# Reshaping a minibinder against a bacterial oxidoreductase

Target, a bacterial pyridine nucleotide-disulfide oxidoreductase sequence: MHDVFDYDCVIVGGGPAGIGMASVLQDLGMPRFTVLERSEVGATFLAWPEEMRLITPSFTSNAYGMMDLNAVALNTSPAYTLGTEHPTGLEYAKYLQVVSYYKKLPVQTGVDVSEVIPEENGFRVVTSNGQLWTRQICMRSTG

Starting minibinder, 76 residues: DPSYAFRQFAEYLRRLARKNPRFAEPLNRLANFFEGLSQAAEEAEERGDEEAVREFEEVLEVFNQLLSIIVRRLRQ

Co-folded model of the target and the binder:
Amino acid sequence: MHDVFDYDCVIVGGGPAGIGMASVLQDLGMPRFTVLERSEVGATFLAWPEEMRLITPSFTSNAYGMMDLNAVALNTSPAYTLGTEHPTGLEYAKYLQVVSYYKKLPVQTGVDVSEVIPEENGFRVVTSNGQLWTRQICMRSTG
Amino acid sequence: DPSYAFRQFAEYLRRLARKNPRFAEPLNRLANFFEGLSQAAEEAEERGDEEAVREFEEVLEVFNQLLSIIVRRLRQ
């Protein structure tokens, strides 16, 4: 029944992939998109023990894949931006937040997405703050 | 084969960059990223790292979604 869309694209998750994709869409001038993040940008890394650090290496490390996507965002890497090749979880979360702030990415924190329901011309997204409609959605599969 | 798929994404993005000069820089930058992923996926396959290969396979769907969104944006 709903033919008016709030967004052209909704990205679910404010992790490295979400921030990287948002950066690309912004560079391409996408008119109306948003990132919905349940807590804070980089939240997974904020919970890391203080002594834990990202290791620069194979893709089997989430850090490796995440760093590569973020390098696309700023023509920089976490190492260049943070001044360390092996950031802590906190330092990496700060990097993501700096990218988000610097590029003015349209991130909405504190928004938990519970359902994504396909409709005729788009998607209805059910969140902790109510529902919204988007033409396209970008999210990792739950499997 | 995720390595092959990422290489195809990169080649496609470079063709899009040539057709859309105003966006060539971000499109070519993204193509460079996919070339890096293709190389990493190939190395994971060569060393028999099944978990890494599975992770590459899982993210392909997200990147297919991204490519579709990019194509739609470029038509505007």
């Amino acid at each position: 029944m709903h033919d008016v869309f709030d967004y052209d694209c909704v990205i679910v998750g404010g992790g490295p992939a979400g921030i990287g994709m948002a950066s690309v869409l912004q560079d391409l001038g996408m008119p109306r998109f948003t990132v919905l993040e349940r807590s804070e940008v980089g939240a997974t890394f904020l919970a890391w023990p203080e002594e834990m650090r990202l290791i620069t290496p194979s893709f089997t490390s989430n850090a490796y894949g995440m760093m590569d996507l973020n390098a696309v965002a700023l023509n920089t890497s976490p190492a260049y931006t943070l001044g360390t090749e092996h950031p802590t979880g906190l330092e990496y979360a700060k990097y993501l937040q700096v990218v988000s702030y610097y590029k003015k990415l349209p991130v909405q924190t504190g928004v938990d997405v519970s359902e994504v329901i396909p409709e005729e011309n788009g998607f209805r997204v059910v969140t902790s703050n109510g529902q919204l409609w988007t033409r396209q959605i970008c999210m990792r599969s739950t499997g | 084969d995720p390595s092959y798929a990422f290489r195809q994404f990169a080649e496609y993005l470079r063709r899009l960059a040539r057709k859309n000069p105003r966006f060539a820089e971000p499109l070519n930058r993204l193509a460079n990223f996919f070339e890096g992923l293709s190389q990493a996926a190939e190395e994971a396959e060569e060393r028999g790292d099944e978990e890494a290969v599975r992770e590459f396979e899982e993210v392909l769907e997200v990147f297919n979604q991204l490519l579709s969104i990019i194509v739609r944006r470029l038509r505007q």

The target's site includes a helix bearing Met21, Val24 and Leu28, a loop at Gly29 and Met30, and strands holding Cys9, Gln136 and Cys138. The binder approaches mainly with helices 2 and 3. All structures and effects on binding here are computed, not measured.

## Round 1

Q: What does Glu55→Trp do in the binder's helix 3?

A: It is predicted to impair binding. Glu55 rests against target Phe59, but the tryptophan variant has no reliable pose, leaving the cause unclear.

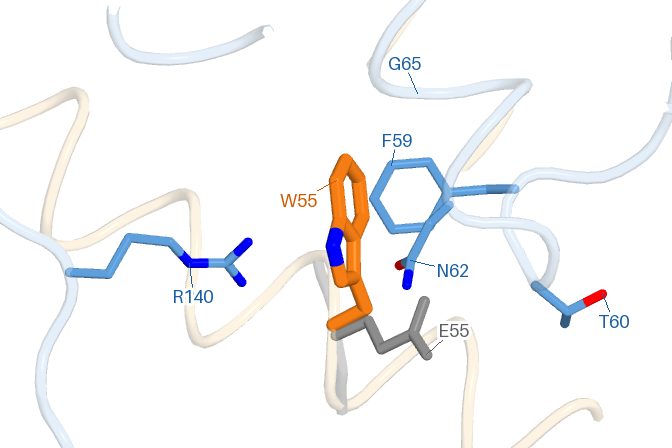
Glu55→Trp overlaid on the earlier pose near target Phe59, with the old side chain gray, the new one orange and target residues blue. In every panel, a dashed line is a polar contact in that particular model; a bond that most other predictions lack is treated as absent in the text.

## Round 2

Q: How does Phe33→Leu + Leu66→Lys + Arg72→Tyr + Arg73→Glu fare?

A: Computed binding drops sharply, and the variant cannot be placed with confidence. The set puts a charge where Leu66 touched target Met21 and removes Arg73, which hydrogen-bonded to the backbone of target Leu28 and Gly29. Either could be costly, but neither is tested alone here.

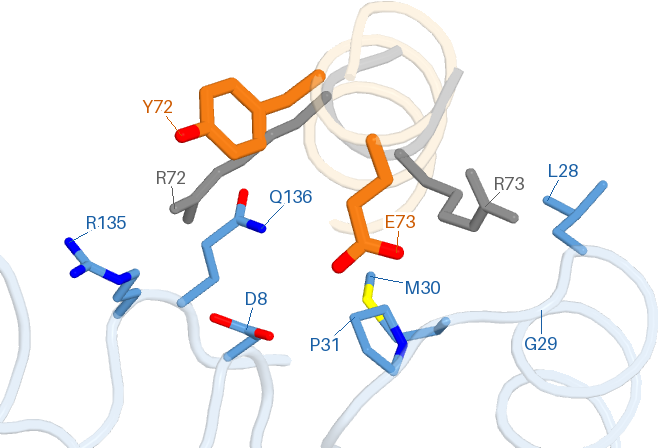
Arg73→Glu and Arg72→Tyr overlaid on the earlier pose near target Leu28, Gly29, Arg135 and Gln136.

## Round 3

Q: What about Phe56→Tyr, adding a hydroxyl in helix 3?

A: Computed binding is essentially unchanged. The pose shifts, and binder positions 55 and 56 both leave target Phe59, suggesting that this contact contributes little.

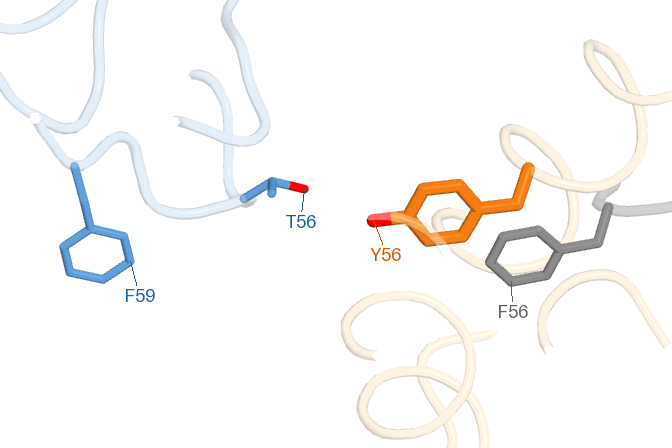
Phe56→Tyr with target Thr56 and Phe59.

## Round 4

Q: What happens with Val62→Met, midway along helix 3?

A: It is predicted to improve binding greatly. Valine touches target Met21 and Arg140; methionine keeps both and reaches Met139. Its longer, flexible side chain probably fills space that valine leaves open. Binder Phe33 and Leu37 also pick up target Met67. This becomes the running best.

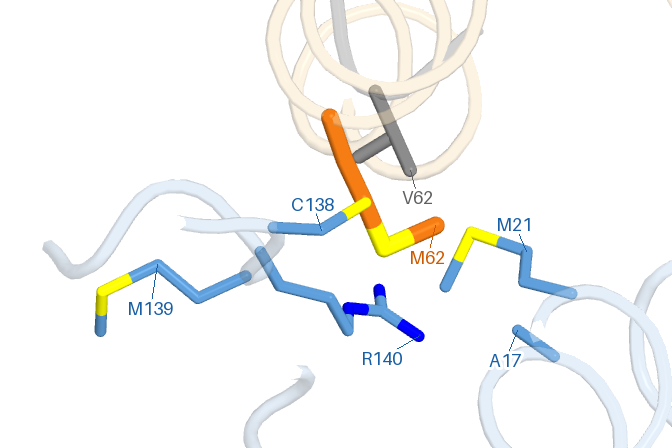
Val62→Met among target Met21, Met139 and Arg140.

## Round 5

Q: And Ile69→Val, which trims one carbon from helix 3?

A: Computed binding goes up. Valine meets the same target residues as isoleucine: Cys9, Leu25, Met30 and Gln136. Binder Gln65 gains contact with target Ile137, so the smaller side chain may let the helix settle against the strand. Val69 joins the running best.

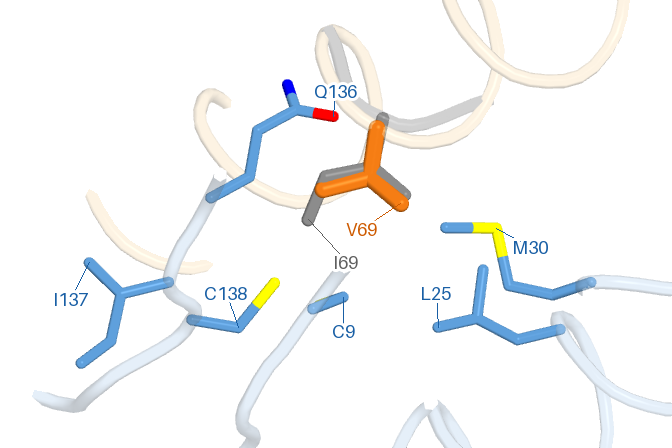
Ile69→Val beside target Cys9, Leu25, Met30 and Gln136.

## Round 6

Q: How does helix 2 respond to Phe33→Met?

A: The substitution is predicted to impair binding. The ring lies across target Met67, Asp68, Leu69 and Val72, whereas methionine meets only Met66 in a shifted pose. A broad, rigid side chain may suit this surface better.

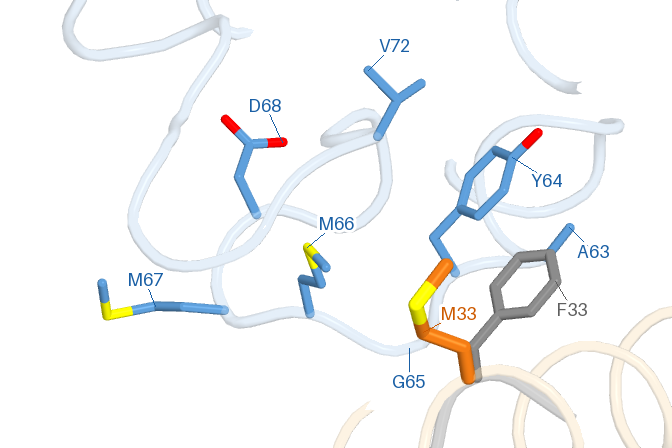
Phe33→Met near target Met66, Met67, Asp68 and Val72.

## Round 7

Q: What comes of Glu58→Gln, neutralizing a charge in helix 3?

A: Computed binding holds level, and Glu58 stays. Both residues hydrogen-bond to target Ser141 backbone to backbone, which needs no particular side chain.

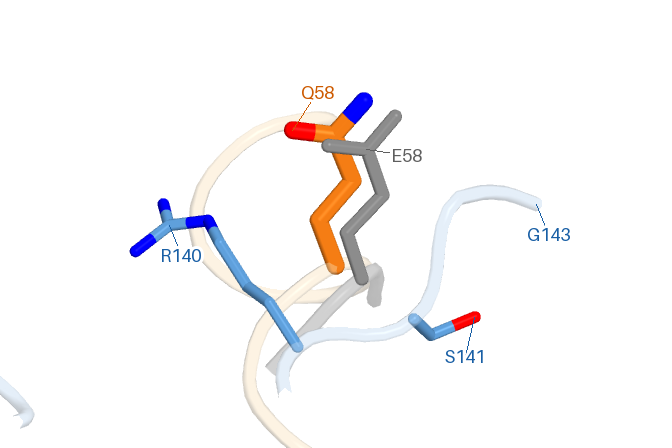
Glu58→Gln beside target Arg140 and Ser141.

## Round 8

Q: What about Glu61→Gln, one helical turn along?

A: Predicted binding hardly moves. Either side chain only grazes target Ser141, so its charge seems unimportant.

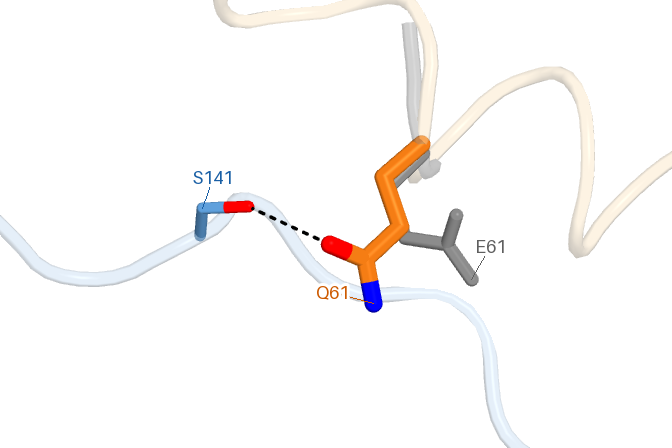
Glu61→Gln next to target Ser141.

## Round 9

Q: What does Arg29→Gln + Asn32→Arg + Phe63→Tyr + Leu66→Phe do across both helices?

A: The set is predicted to improve binding and becomes the running best. Phe66 keeps leucine's contacts with target Met21 and Leu25 and adds Val24 and Cys138. Position 63 moves from target Met66 to Met21. Gln29 gives up a salt bridge to target Asp27 and lies against Leu74, while position 32 makes no lasting contact before or after. Fuller hydrophobic packing is a plausible explanation, though no single substitution can claim the gain.

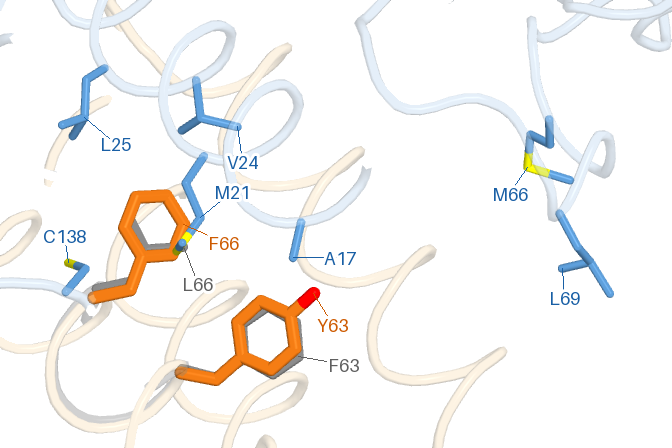
Leu66→Phe and Phe63→Tyr with target Met21, Val24, Leu25 and Cys138.

## Round 10

Q: How does Phe23→His + Arg32→Leu + Ser68→Pro + Val69→Phe turn out?

A: Computed binding falls steeply. His23 still touches target Leu28, and Leu32 gains Met67 and Leu69. However, Pro68 loses serine's backbone hydrogen bond involving target Gln136, and proline tends to distort helices. Phe69 extends to target Asp8, while binder Arg72 leaves Gln136. Distortion and crowding along the strand could both contribute.

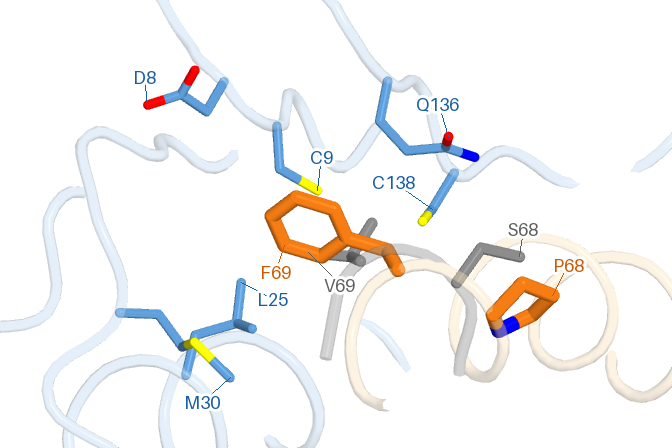
Val69→Phe and Ser68→Pro near target Asp8, Cys9, Leu25 and Gln136.

## Round 11

Q: What follows from Pro26→Ile, early in helix 2?

A: There is no clear change in predicted binding, so proline stays. The pose shifts, and position 26 trades target Asp27 and Leu28 for Val24. Binder Leu27 loses target Leu28 while binder Phe33 gains target Met67, so gains and losses may cancel.

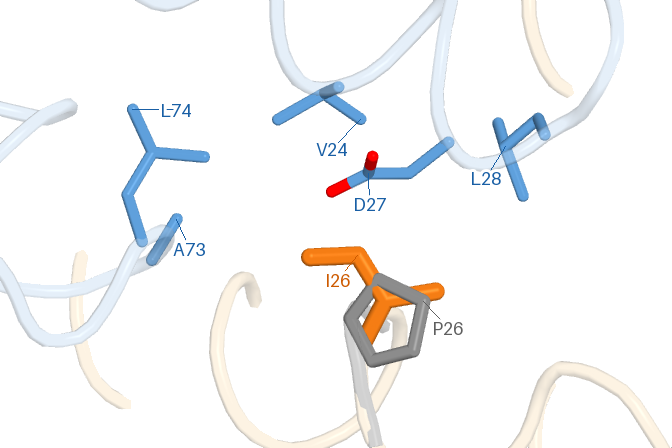
Pro26→Ile beside target Val24, Asp27 and Leu28.

## Round 12

Q: How does Glu58→Gln behave in the present running best?

A: Computed binding again stays flat. Glutamate now just brushes target Arg140 and Ser141; glutamine restores the backbone hydrogen bond to Ser141 without evident benefit.

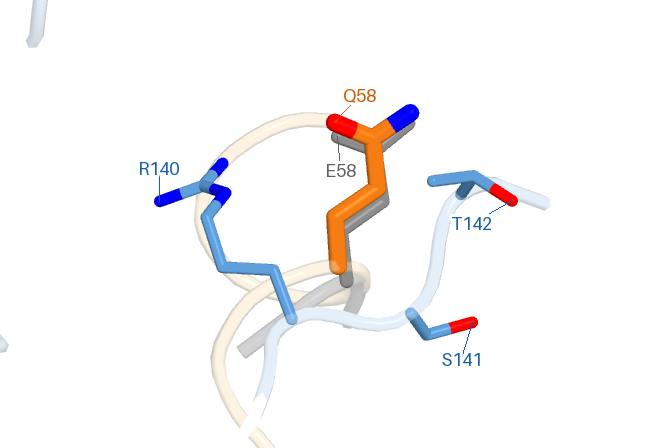
Glu58→Gln with target Arg140, Ser141 and Thr142.

## Round 13

Q: And Glu25→Met, a nonpolar replacement in helix 2?

A: Predicted binding is about the same, and Glu25 remains. Methionine settles against target Leu74, which glutamate only skims, but this peripheral contact apparently adds little.

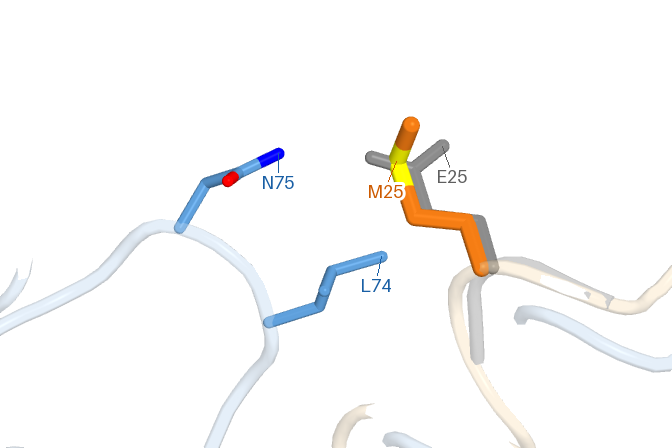
Glu25→Met near target Leu74 and Asn75.

## Round 14

Q: What is the effect of Leu30→Val + Met62→Leu + Val69→Trp + Arg72→Thr?

A: The combination is predicted to impair binding severely, and no dependable pose emerges. It shortens the side chains touching target Val24 and Gln136, replaces the long-reaching Met62, and puts tryptophan where valine fitted against target Cys9 and Leu25. Crowding at binder position 69 would agree with rounds 5 and 10, but remains an inference.

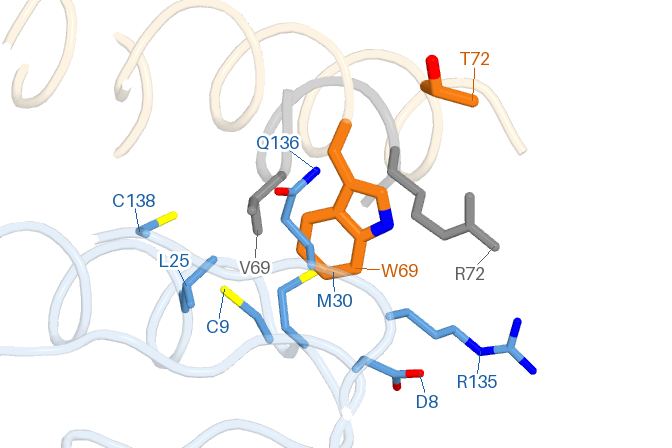
Val69→Trp and Arg72→Thr overlaid near target Cys9, Leu25, Arg135 and Gln136.

## Round 15

Q: What does Arg73→Asp do near the end of helix 3?

A: Computed binding goes far down. Arginine lies along target Leu28, Gly29 and Met30, hydrogen-bonding to the backbone of the first two. Aspartate retains only Met30, and binder Met62 loses target Cys138. Carbonyls exposed at the end of the target's helix probably favor a long, positive hydrogen-bond donor over a short acid.

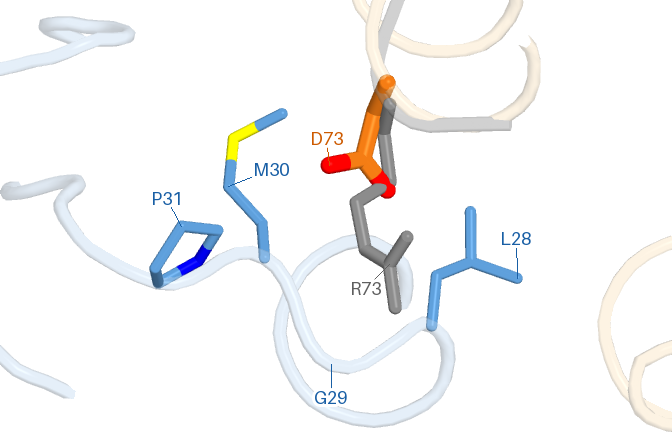
Arg73→Asp at target Leu28, Gly29 and Met30.

## Round 16

Q: How does Gln29→Val + Leu30→Phe + Phe66→Met + Arg73→Phe compare?

A: Computed binding goes down. Val29 keeps target Leu74 and Phe30 adds Met21, but Met66 trades target Val24 and Leu25 for Ala17. In the shifted pose, binder Met62 and Tyr63 leave target Met21. Phe73 covers the same residues as arginine without its hydrogen bonds, hinting that coverage is insufficient, although the other substitutions blur the cause.

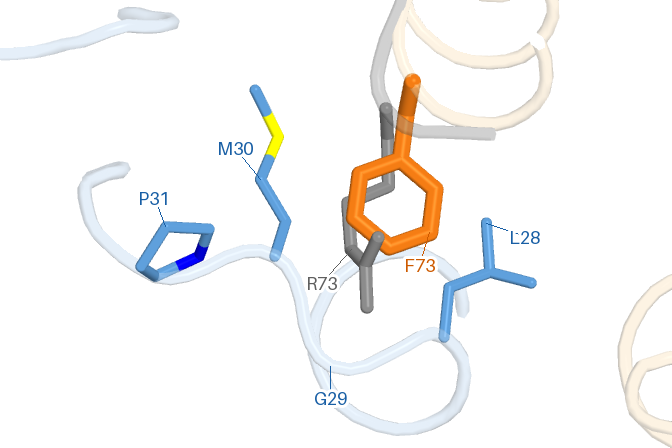
Arg73→Phe against target Leu28, Gly29 and Met30.

## Round 17

Q: What happens with Phe66→Tyr, adding a hydroxyl in helix 3?

A: It is predicted to impair binding heavily. Tyrosine hydrogen-bonds to the backbone of target Ala17, but the pose shifts and the ring loses Val24 and Leu25. Binder Met62 also loses target Cys138. Accommodating a polar group in this hydrophobic patch seems to cost more than the new bond returns.

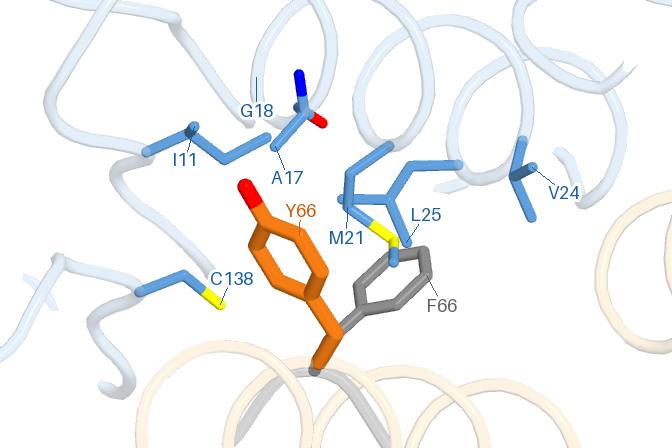
Phe66→Tyr among target Ala17, Met21, Val24, Leu25 and Cys138.

## What this target wants

The best design overall comes from round 9: DPSYAFRQFAEYLRRLARKNPRFAEPLNQLARFFEGLSQAAEEAEERGDEEAVREFEEVLEMYNQFLSVIVRRLRQ

It carries Arg29→Gln + Asn32→Arg + Val62→Met + Phe63→Tyr + Leu66→Phe + Ile69→Val. Its modelled interface is confident, and its predicted binding is far better than that of the starting design.

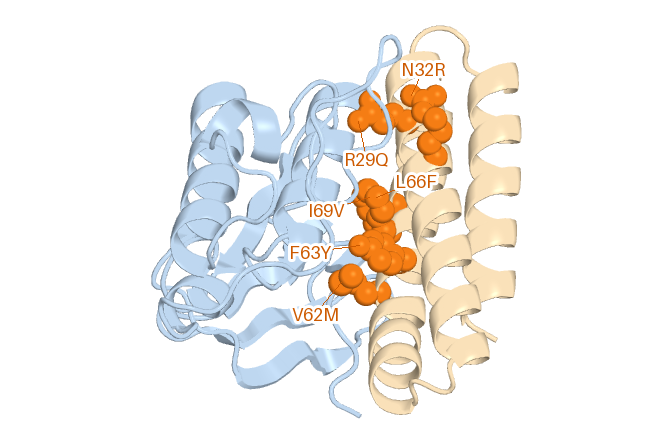
The final complex, with the target pale blue, the binder pale orange and side chains that differ from the start as orange spheres.

The predictions favor a closely fitted, nonpolar face on the binder's helix 3. Position 62 suits a long, flexible methionine reaching from target Met21 to Met139 and Arg140. Position 66 suits phenylalanine against target Met21, Val24, Leu25 and Cys138, and position 69 a small valine beside target Cys9 and Leu25. At position 73, the preference is for arginine bonding to the backbone of target Leu28 and Gly29.

In support, binder Gln65 and Ser68 hydrogen-bond with target Met139 and Gln136, while helix 2 covers target Val24 and Leu28. The substitutions tried at binder positions 25, 26, 56, 58 and 61 make little computed difference.

The predictions argue against a hydroxyl on the binder's ring at 66, an acid at 73, methionine at 33 and tryptophan at 55. Bulky rings at 69 and proline at 68 also look risky, though they appear only alongside other substitutions.